Antibody Fv substitutions against a tail fiber protein

Target, a tail fiber protein or one domain of it: MTKRIVLLNESSTTQLLNAVHYDIETSVNLISTVVLLDTGKVANDKAIAGILTDLEPGSSASITLNGKVFNILLTD

Starting Fv: VH: QVQLQQWGAGLLKPSETLSLTCAVYGGSVRDAILSWIRQPPGKGLEWIGEILVGLSPNYNPSLKSRVTMSVDTSKNQFSLKVSSVTAADTAVYFCARLEPGDGLEEVWGKGTTVTVSS VL: QSVLTQPPSASGTPGQRVSISCSGSSSNIGDYAVWWYQQLPGTAPKLLIFNDDERPSGVPDRFSGSKSGTSASLAISGLRSEDEADYYCAALDSSLNARVFGTGTKVTVL

The two are predicted to dock like this:
């Protein structure tokens, strides 16, 4: 099953649609890279890893990274 | 260790299209911010744009109408095109790769000198 | 002309502390992290500082960054002859919707 990770900024929509079977390290790096691109600041990798380990398919989670709210969605 | 090698035509006439390529060794074009930056002779740095595979590129608005960046994941390379060049586009052009994880790694190419004749 | 303004030059003798300012606005330094780059003569820039005051691996702790309001500063303590280079600040700017480099500062070791 191909899964997608969608990253949504609270004040605007920022989407990451490259959902493949990622290991945790690759997924943390990808999300932190998108957050860096959007905010200009390197994010907290442990916070991202925590969200990813708790996500179920079709679920989303909200996280504050670098003062902005992001929604991480794992698609079916 | 990640290394970048860049190349492209160094001498152009006005109205031609600048085309540069940057190859990534020891790392991937995926999962990193890929950038182009230029520096006119004796002047400061100017950001041209950046791209992350899977997202639309971001370009310097002053150049946006003439700039295209692309990534070739099969060759592990990324490229810059600047159309309709003038003497104002004469500069050293650098590629850069930024990976934020595990100690933060940013690597730059050595630069390509581009001269646009008058 | 950059929205991030630096003095064109700074100088010191070996062992001294040199500070380089970067003046911006609420649309850049006020809202976004400041990065600092060193460019040795004839070479590509190298990252010295990210996130205002953090150093990547391999950058000595005599390089330090700080930020207050809409201004940032790079300090070089224990100045060495190999520190003679151009230094640039950088930040996102929301008005320009772009990453912007500062005007650059040439550091001379006397």
């Amino acid at each position: 099953m191909t899964k997608r990770i969608v990253l949504l900024n609270e004040s605007s929509t920022t989407q990451l649609l490259n959902a493949v079977h990622y290991d945790i390290e690759t997924s943390v790096n990808l999300i932190s890279t998108v957050v860096l691109l959007d905010t200009g600041k390197v994010a907290n990798d442990k916070a991202i890893a925590g969200i990813l380990t708790d996500l179920e398919p079709g679920s989303s989670a909200s996280i504050t990274l670098n003062g902005k709210v992001f929604n991480i969605l794992l698609t079916d | 260790q990640v290394q970048l090698q860049q190349w492209g035509a160094g001498l152009l006439k006005p109205s031609e299209t600048l085309s540069l390529t940057c190859a990534v060794y020891g790392g991937s074009v995926r999962d990193a911010i890929l950038s182009w930056i230029r520096q006119p002779p004796g002047k400061g740095l100017e950001w041209i744009g950046e791209i992350l595979v899977g997202l639309s590129p971001n370009y310097n608005p002053s150049l946006k109408s003439r700039v295209t960046m692309s990534v070739d994941t099969s060759k592990n390379q990324f490229s810059l095109k600047v159309s309709s060049v003038t003497a104002a586009d004469t500069a050293v052009y650098f590629c850069a790769r930024l990976e934020p994880g595990d100690g933060l790694e940013e690597v730059w190419g050595k630069g390509t000198t581009v001269t646009v004749s008058s | 002309q950059s929205v991030l303004t630096q003095p064109p030059s700074a100088s010191g003798t070996p062992g001294q502390r040199v500070s380089i300012s970067c003046s911006g606005s609420s649309s850049n330094i006020g809202d976004y992290a400041v990065w600092w780059y060193q460019q040795l003569p004839g070479t590509a820039p190298k990252l010295l500082i990210f996130n205002d005051d953090e150093r990547p691996s391999g950058v000595p702790d005599r390089f330090s960054g700080s930020k207050s309001g809409t201004s940032a500063s790079l300090a070089i303590s224990g100045l060495r002859s190999e520190d003679e280079a151009d230094y640039y600040c950088a930040a996102l700017d929301s008005s320009l919707n772009a990453r912007v480099f500062g005007t650059g500062t040439k550091v001379t070791v006397l």

The site was a target helix running through E25 to T39, the following G40-K41-V42 loop, and nearby L16 and D45. At the start, the heavy chain (HC) covered target T33, L36 and L37 and hydrogen-bonded to N29, while the light chain (LC) held the loop. Numbering is sequential along each chain. All structures and outcomes here were computed, and none was checked by experiment. Each candidate was made from, and compared with, the best design so far, its parent.

HC G101N+L104H with LC Y32E scored below the starting design. In CDR-H3, G101 had grazed target N29 and D45, and L104 had grazed V42, while LC Y32 lay against target T39. The candidate could not be placed reliably, so the contacts of its more polar side chains were unknown.

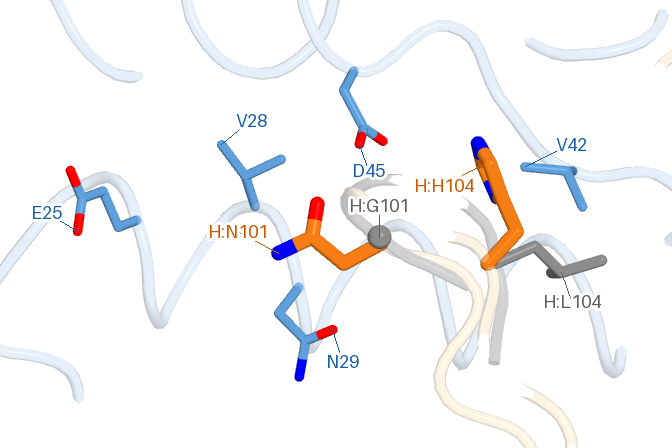
HC G101N+L104H near target N29, V42 and D45, with old side chains gray, new ones orange and target residues blue. Here and below, any dashes link polar atoms that lie close in one sampled model; the description keeps to bonds found in a majority of the models.

HC D102I with LC N51L scored far below the parent. HC D102 had only brushed target D45, but LC N51 in CDR-L2 had contacted target K41 and hydrogen-bonded to the V42 backbone. A leucine side chain cannot make that bond, a plausible cost, although no dependable structure emerged to confirm it.

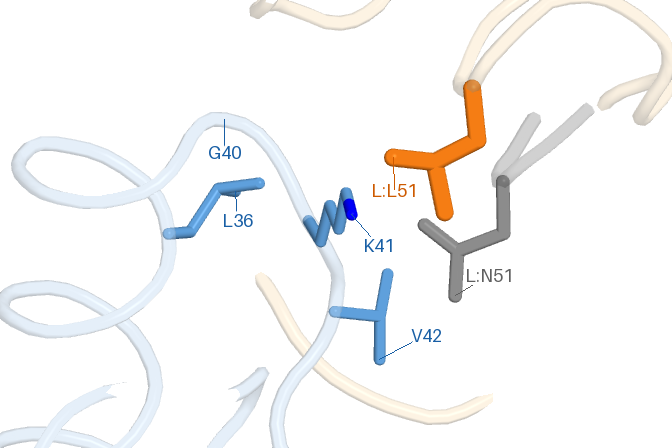
LC N51L beside target G40, K41 and V42.

Combining HC D31N with LC A33S put the candidate below the parent. In CDR-H1, D31 had bonded to target N29 through its backbone, and in CDR-L1, A33 had rested on target K41. Both changes were mild, and the uncertain model left the drop unexplained.

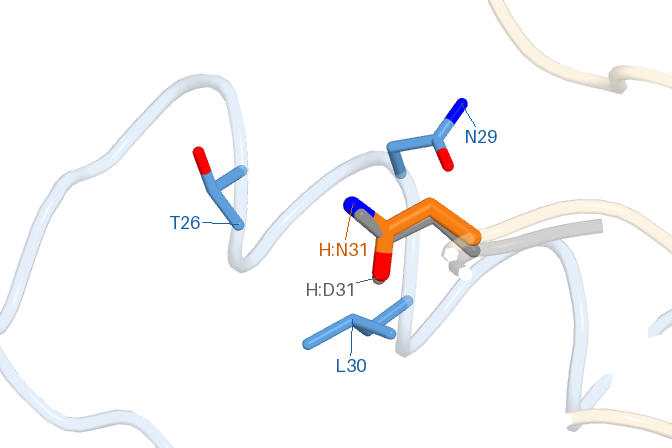
HC D31N beside target T26, N29 and L30.

HC N58Y+P100K with LC N51M scored below the parent. HC N58 had made no lasting contact, whereas P100 had nestled among target S32, T33, L36 and V42. Lysine may have suited that uncharged patch poorly, and methionine lacked the amide of LC N51, but the new arrangement was unresolved.

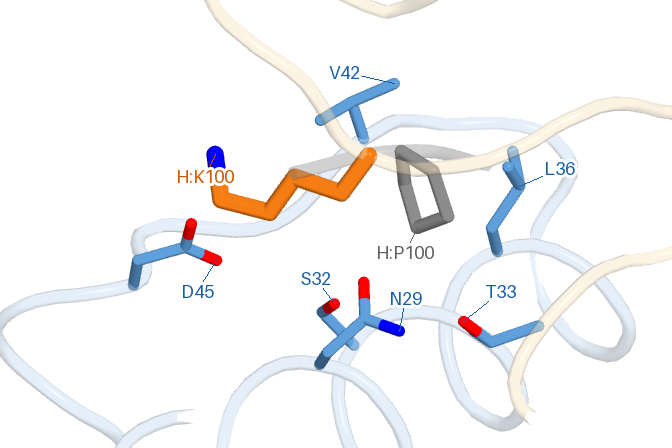
HC P100K, overlaid on the parent's pose, near target S32, T33, L36 and V42.

With HC V53L+L98W, the design fell far below the parent. HC V53 had not consistently reached the target, while L98 had leaned on target L36. Tryptophan may have been too bulky there, though the candidate's placement was too doubtful to tell.

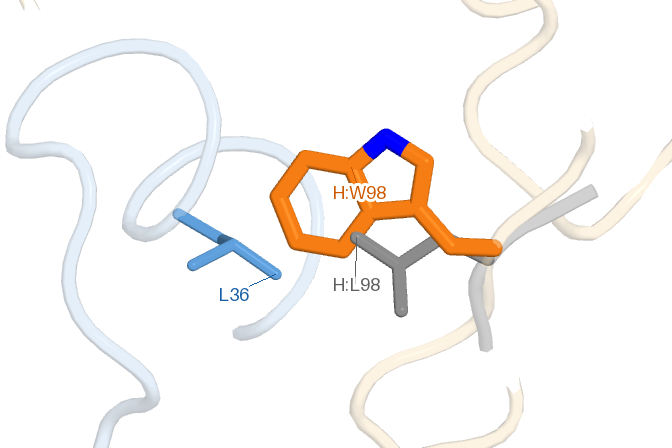
HC L98W beside target L36.

HC I33F with LC Y32W+L92I scored far below the parent. HC I33 had sat against target T33, L36 and L37, LC Y32 against target T39, and LC L92 against target T39 and G40. Larger rings could have disturbed this fit, but without a trustworthy structure no one substitution could be blamed.

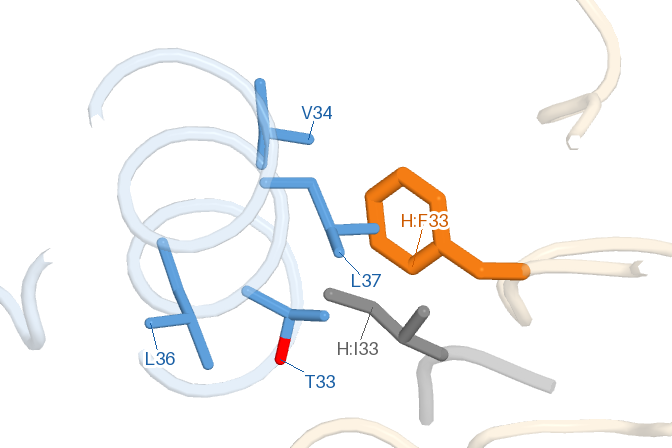
HC I33F among target T33, V34, L36 and L37.

HC D31N+P100V scored above the parent and replaced it. HC N31 exchanged the backbone bond to target N29 for glancing contacts with T26, L30 and T33. Of proline's partners, HC V100 kept only target T33, and HC L98 left target L36. This sparser interface did not explain the gain.

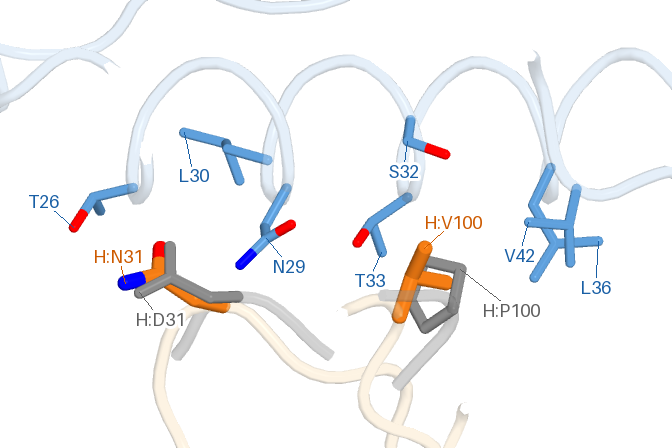
HC D31N+P100V near target N29, L30, T33 and L36.

HC D102L with LC A33S scored below this new parent. Where aspartate had made no steady contact, HC L102 reached target E25, V28 and D45. LC S33 stayed on target K41 and added a bond to the G40 backbone, and HC E99 and V100 gained bonds to target N29. LC W35, however, lost its bond to target G40, which may have offset those additions.

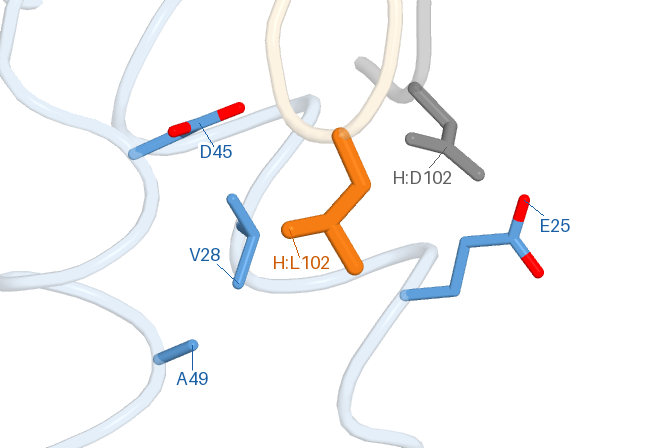
HC D102L near target E25, V28 and D45, with the parent overlaid on the new pose.

HC L52Y with LC L92F scored about level with the parent and was not kept. In CDR-H2, tyrosine retained target T33, gave up L37, and gained L30 and a hydrogen bond to N29, which HC N31 also engaged again. In CDR-L3, phenylalanine lost leucine's contact with target G40. Gains and losses seemed to cancel.

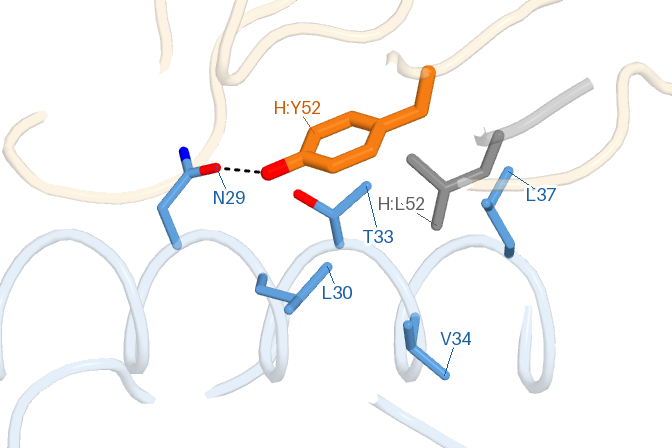
HC L52Y near target N29, L30, T33 and L37.

LC F50V+N51V took the design far below the parent. Both the framework residue F50 and its neighbor N51 had lain against target V42, with N51 also bonding to its backbone. No reliable complex was predicted, but valine's short, nonpolar side chain probably could not reproduce this hold on the loop.

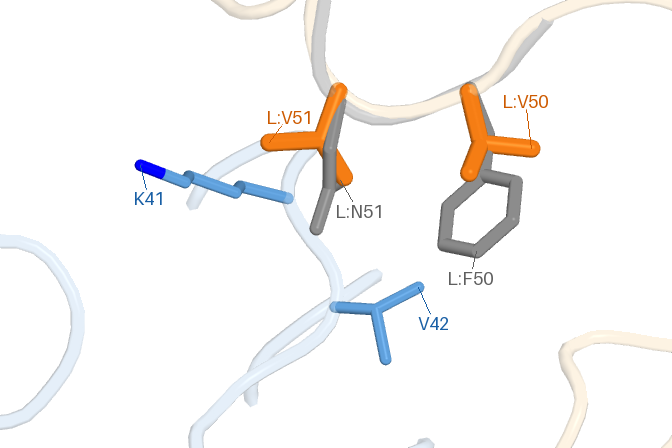
LC F50V+N51V, overlaid on the parent's pose, beside target K41 and V42.

HC E99R+D102L scored above the parent and was carried forward. Neither old residue had been steadily engaged. Now HC R99 lay against target N29, while HC L102 covered target E25 and V28 and made a backbone hydrogen bond to D45. The backbones of HC N31 and V100 also bonded to target N29. Removing acidic side chains near target E25 and D45 may have eased repulsion, although D102L had not sufficed when paired with LC A33S.

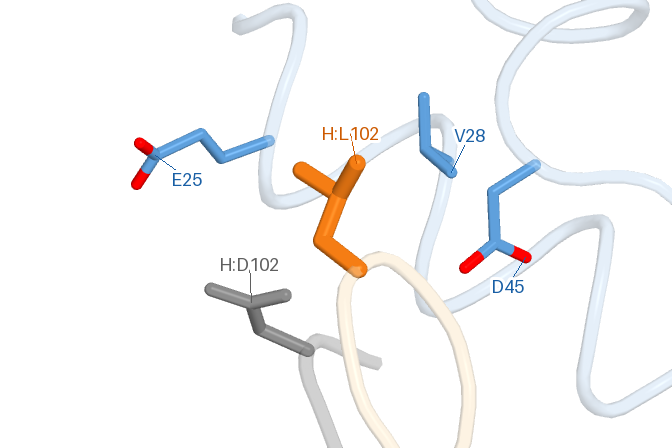
HC D102L beside target E25, V28 and D45, with the parent superposed on the new pose.

HC N31L+L55W scored much the same as the parent, which stayed. HC L31 preserved the contact with target L30 and the bond to N29, as a main-chain interaction would allow. HC W55 settled on target Q15 and V34, where leucine had only skimmed L16 and L37. Perhaps balancing this, HC E50 lost target L37, and LC Y32 and W35 lost target T39 and L36, respectively.

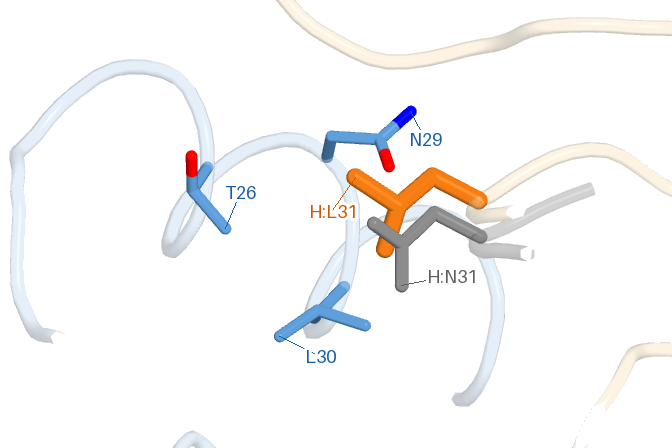
HC N31L near target T26, N29 and L30.

The candidate carrying HC V100Y and LC N51W scored far below the parent. HC V100 had fitted among target S32, T33, L36 and V42, and LC N51 had bonded to the target V42 backbone. Large aromatics may have crowded both places, though the model was too uncertain to show it.

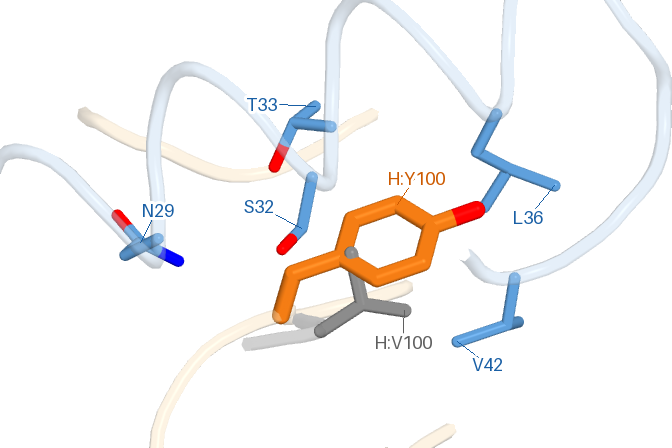
HC V100Y, overlaid on the parent's pose, among target S32, T33, L36 and V42.

HC G101R+L102G scored on a par with the parent and was set aside. Unlike the lightly touching glycine, HC R101 lay along target E25, V28 and N29 and formed salt bridges with E25 and D45. HC G102 lost leucine's contacts, and HC V100 slipped off target L36 and V42. Arginine apparently took over leucine's patch without net benefit.

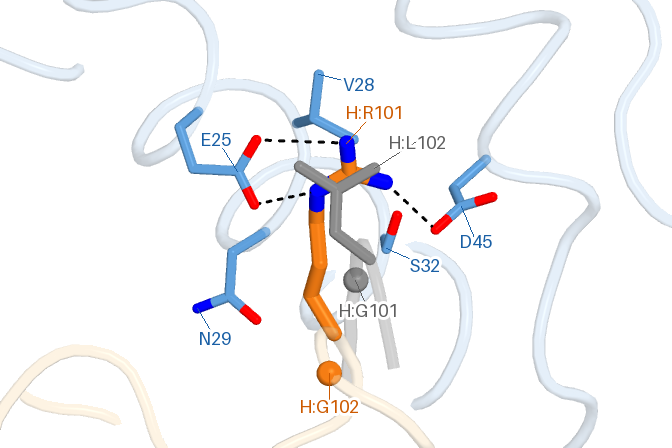
HC G101R+L102G near target E25, V28, N29 and D45.

HC R99E+L102G with LC L92S scored below the parent. HC E99 only grazed target N29, HC G102 gave up target E25 and V28, and LC S92 lost target G40. A backbone bond to target N29 moved from HC V100 to G101. This time nothing replaced the leucine and an acid had returned, either of which may have hurt.

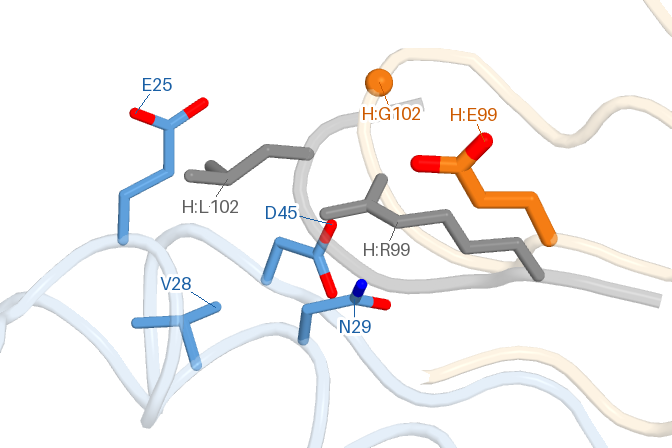
HC R99E+L102G beside target E25, V28, N29 and D45.

HC E105T with LC A33S+R99Q scored above the parent and was adopted. LC S33 traded alanine's contact with target K41 for a backbone-to-backbone bond with G40, while the other substituted positions had no steady contact before or after. LC Y32 gained target G40 and HC G101 bonded to target N29, though some packing on target L36 and V42 was lost. Since A33S had also appeared in lower-scoring candidates, it could not take the credit alone.

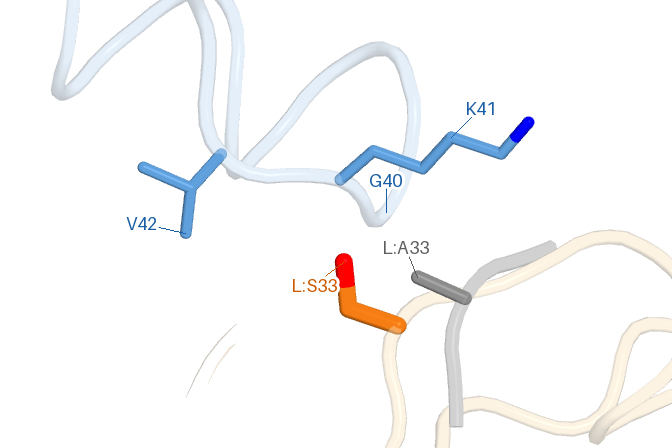
LC A33S beside target G40, K41 and V42.

That candidate was the best overall, carrying HC D31N+E99R+P100V+D102L+E105T and LC A33S+R99Q. It scored far above the start, with moderate confidence in its predicted interface.

Final Fv: VH: QVQLQQWGAGLLKPSETLSLTCAVYGGSVRNAILSWIRQPPGKGLEWIGEILVGLSPNYNPSLKSRVTMSVDTSKNQFSLKVSSVTAADTAVYFCARLRVGLGLTEVWGKGTTVTVSS VL: QSVLTQPPSASGTPGQRVSISCSGSSSNIGDYSVWWYQQLPGTAPKLLIFNDDERPSGVPDRFSGSKSGTSASLAISGLRSEDEADYYCAALDSSLNAQVFGTGTKVTVL

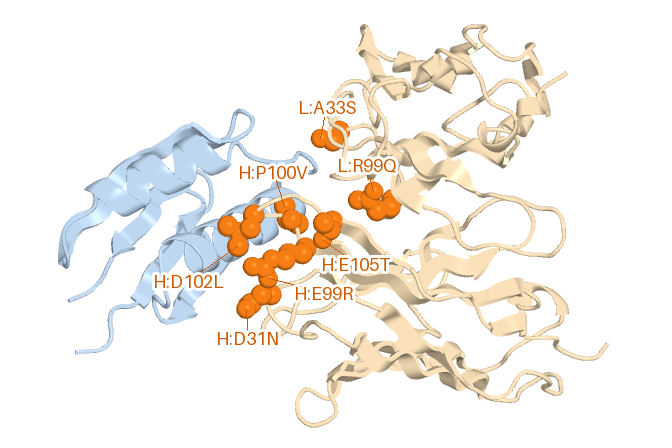
The final complex, with the target pale blue, the binder pale orange and side chains that differ from the start as orange spheres.

Along the helix, the predictions favored modest aliphatic side chains: HC I33 and L52 over target T33 and L37, and HC V100 against target S32, T33 and L36. Target N29 was met by the backbones of HC N31 and G101, with HC R99 alongside. Near target E25 and D45, they favored a less acidic CDR-H3 with a side chain reaching that patch, either leucine at HC 102 or, about equally, arginine at HC 101.

At the loop, they favored aromatic LC Y32 and W35, a small residue at LC 33 beside target G40, and the amide of LC N51 on the target V42 backbone. Every candidate that replaced LC N51 scored below its parent, as did those with large aromatics at HC 33, 98 or 100, or lysine at HC 100. These looked like the changes to avoid, although none was tried alone.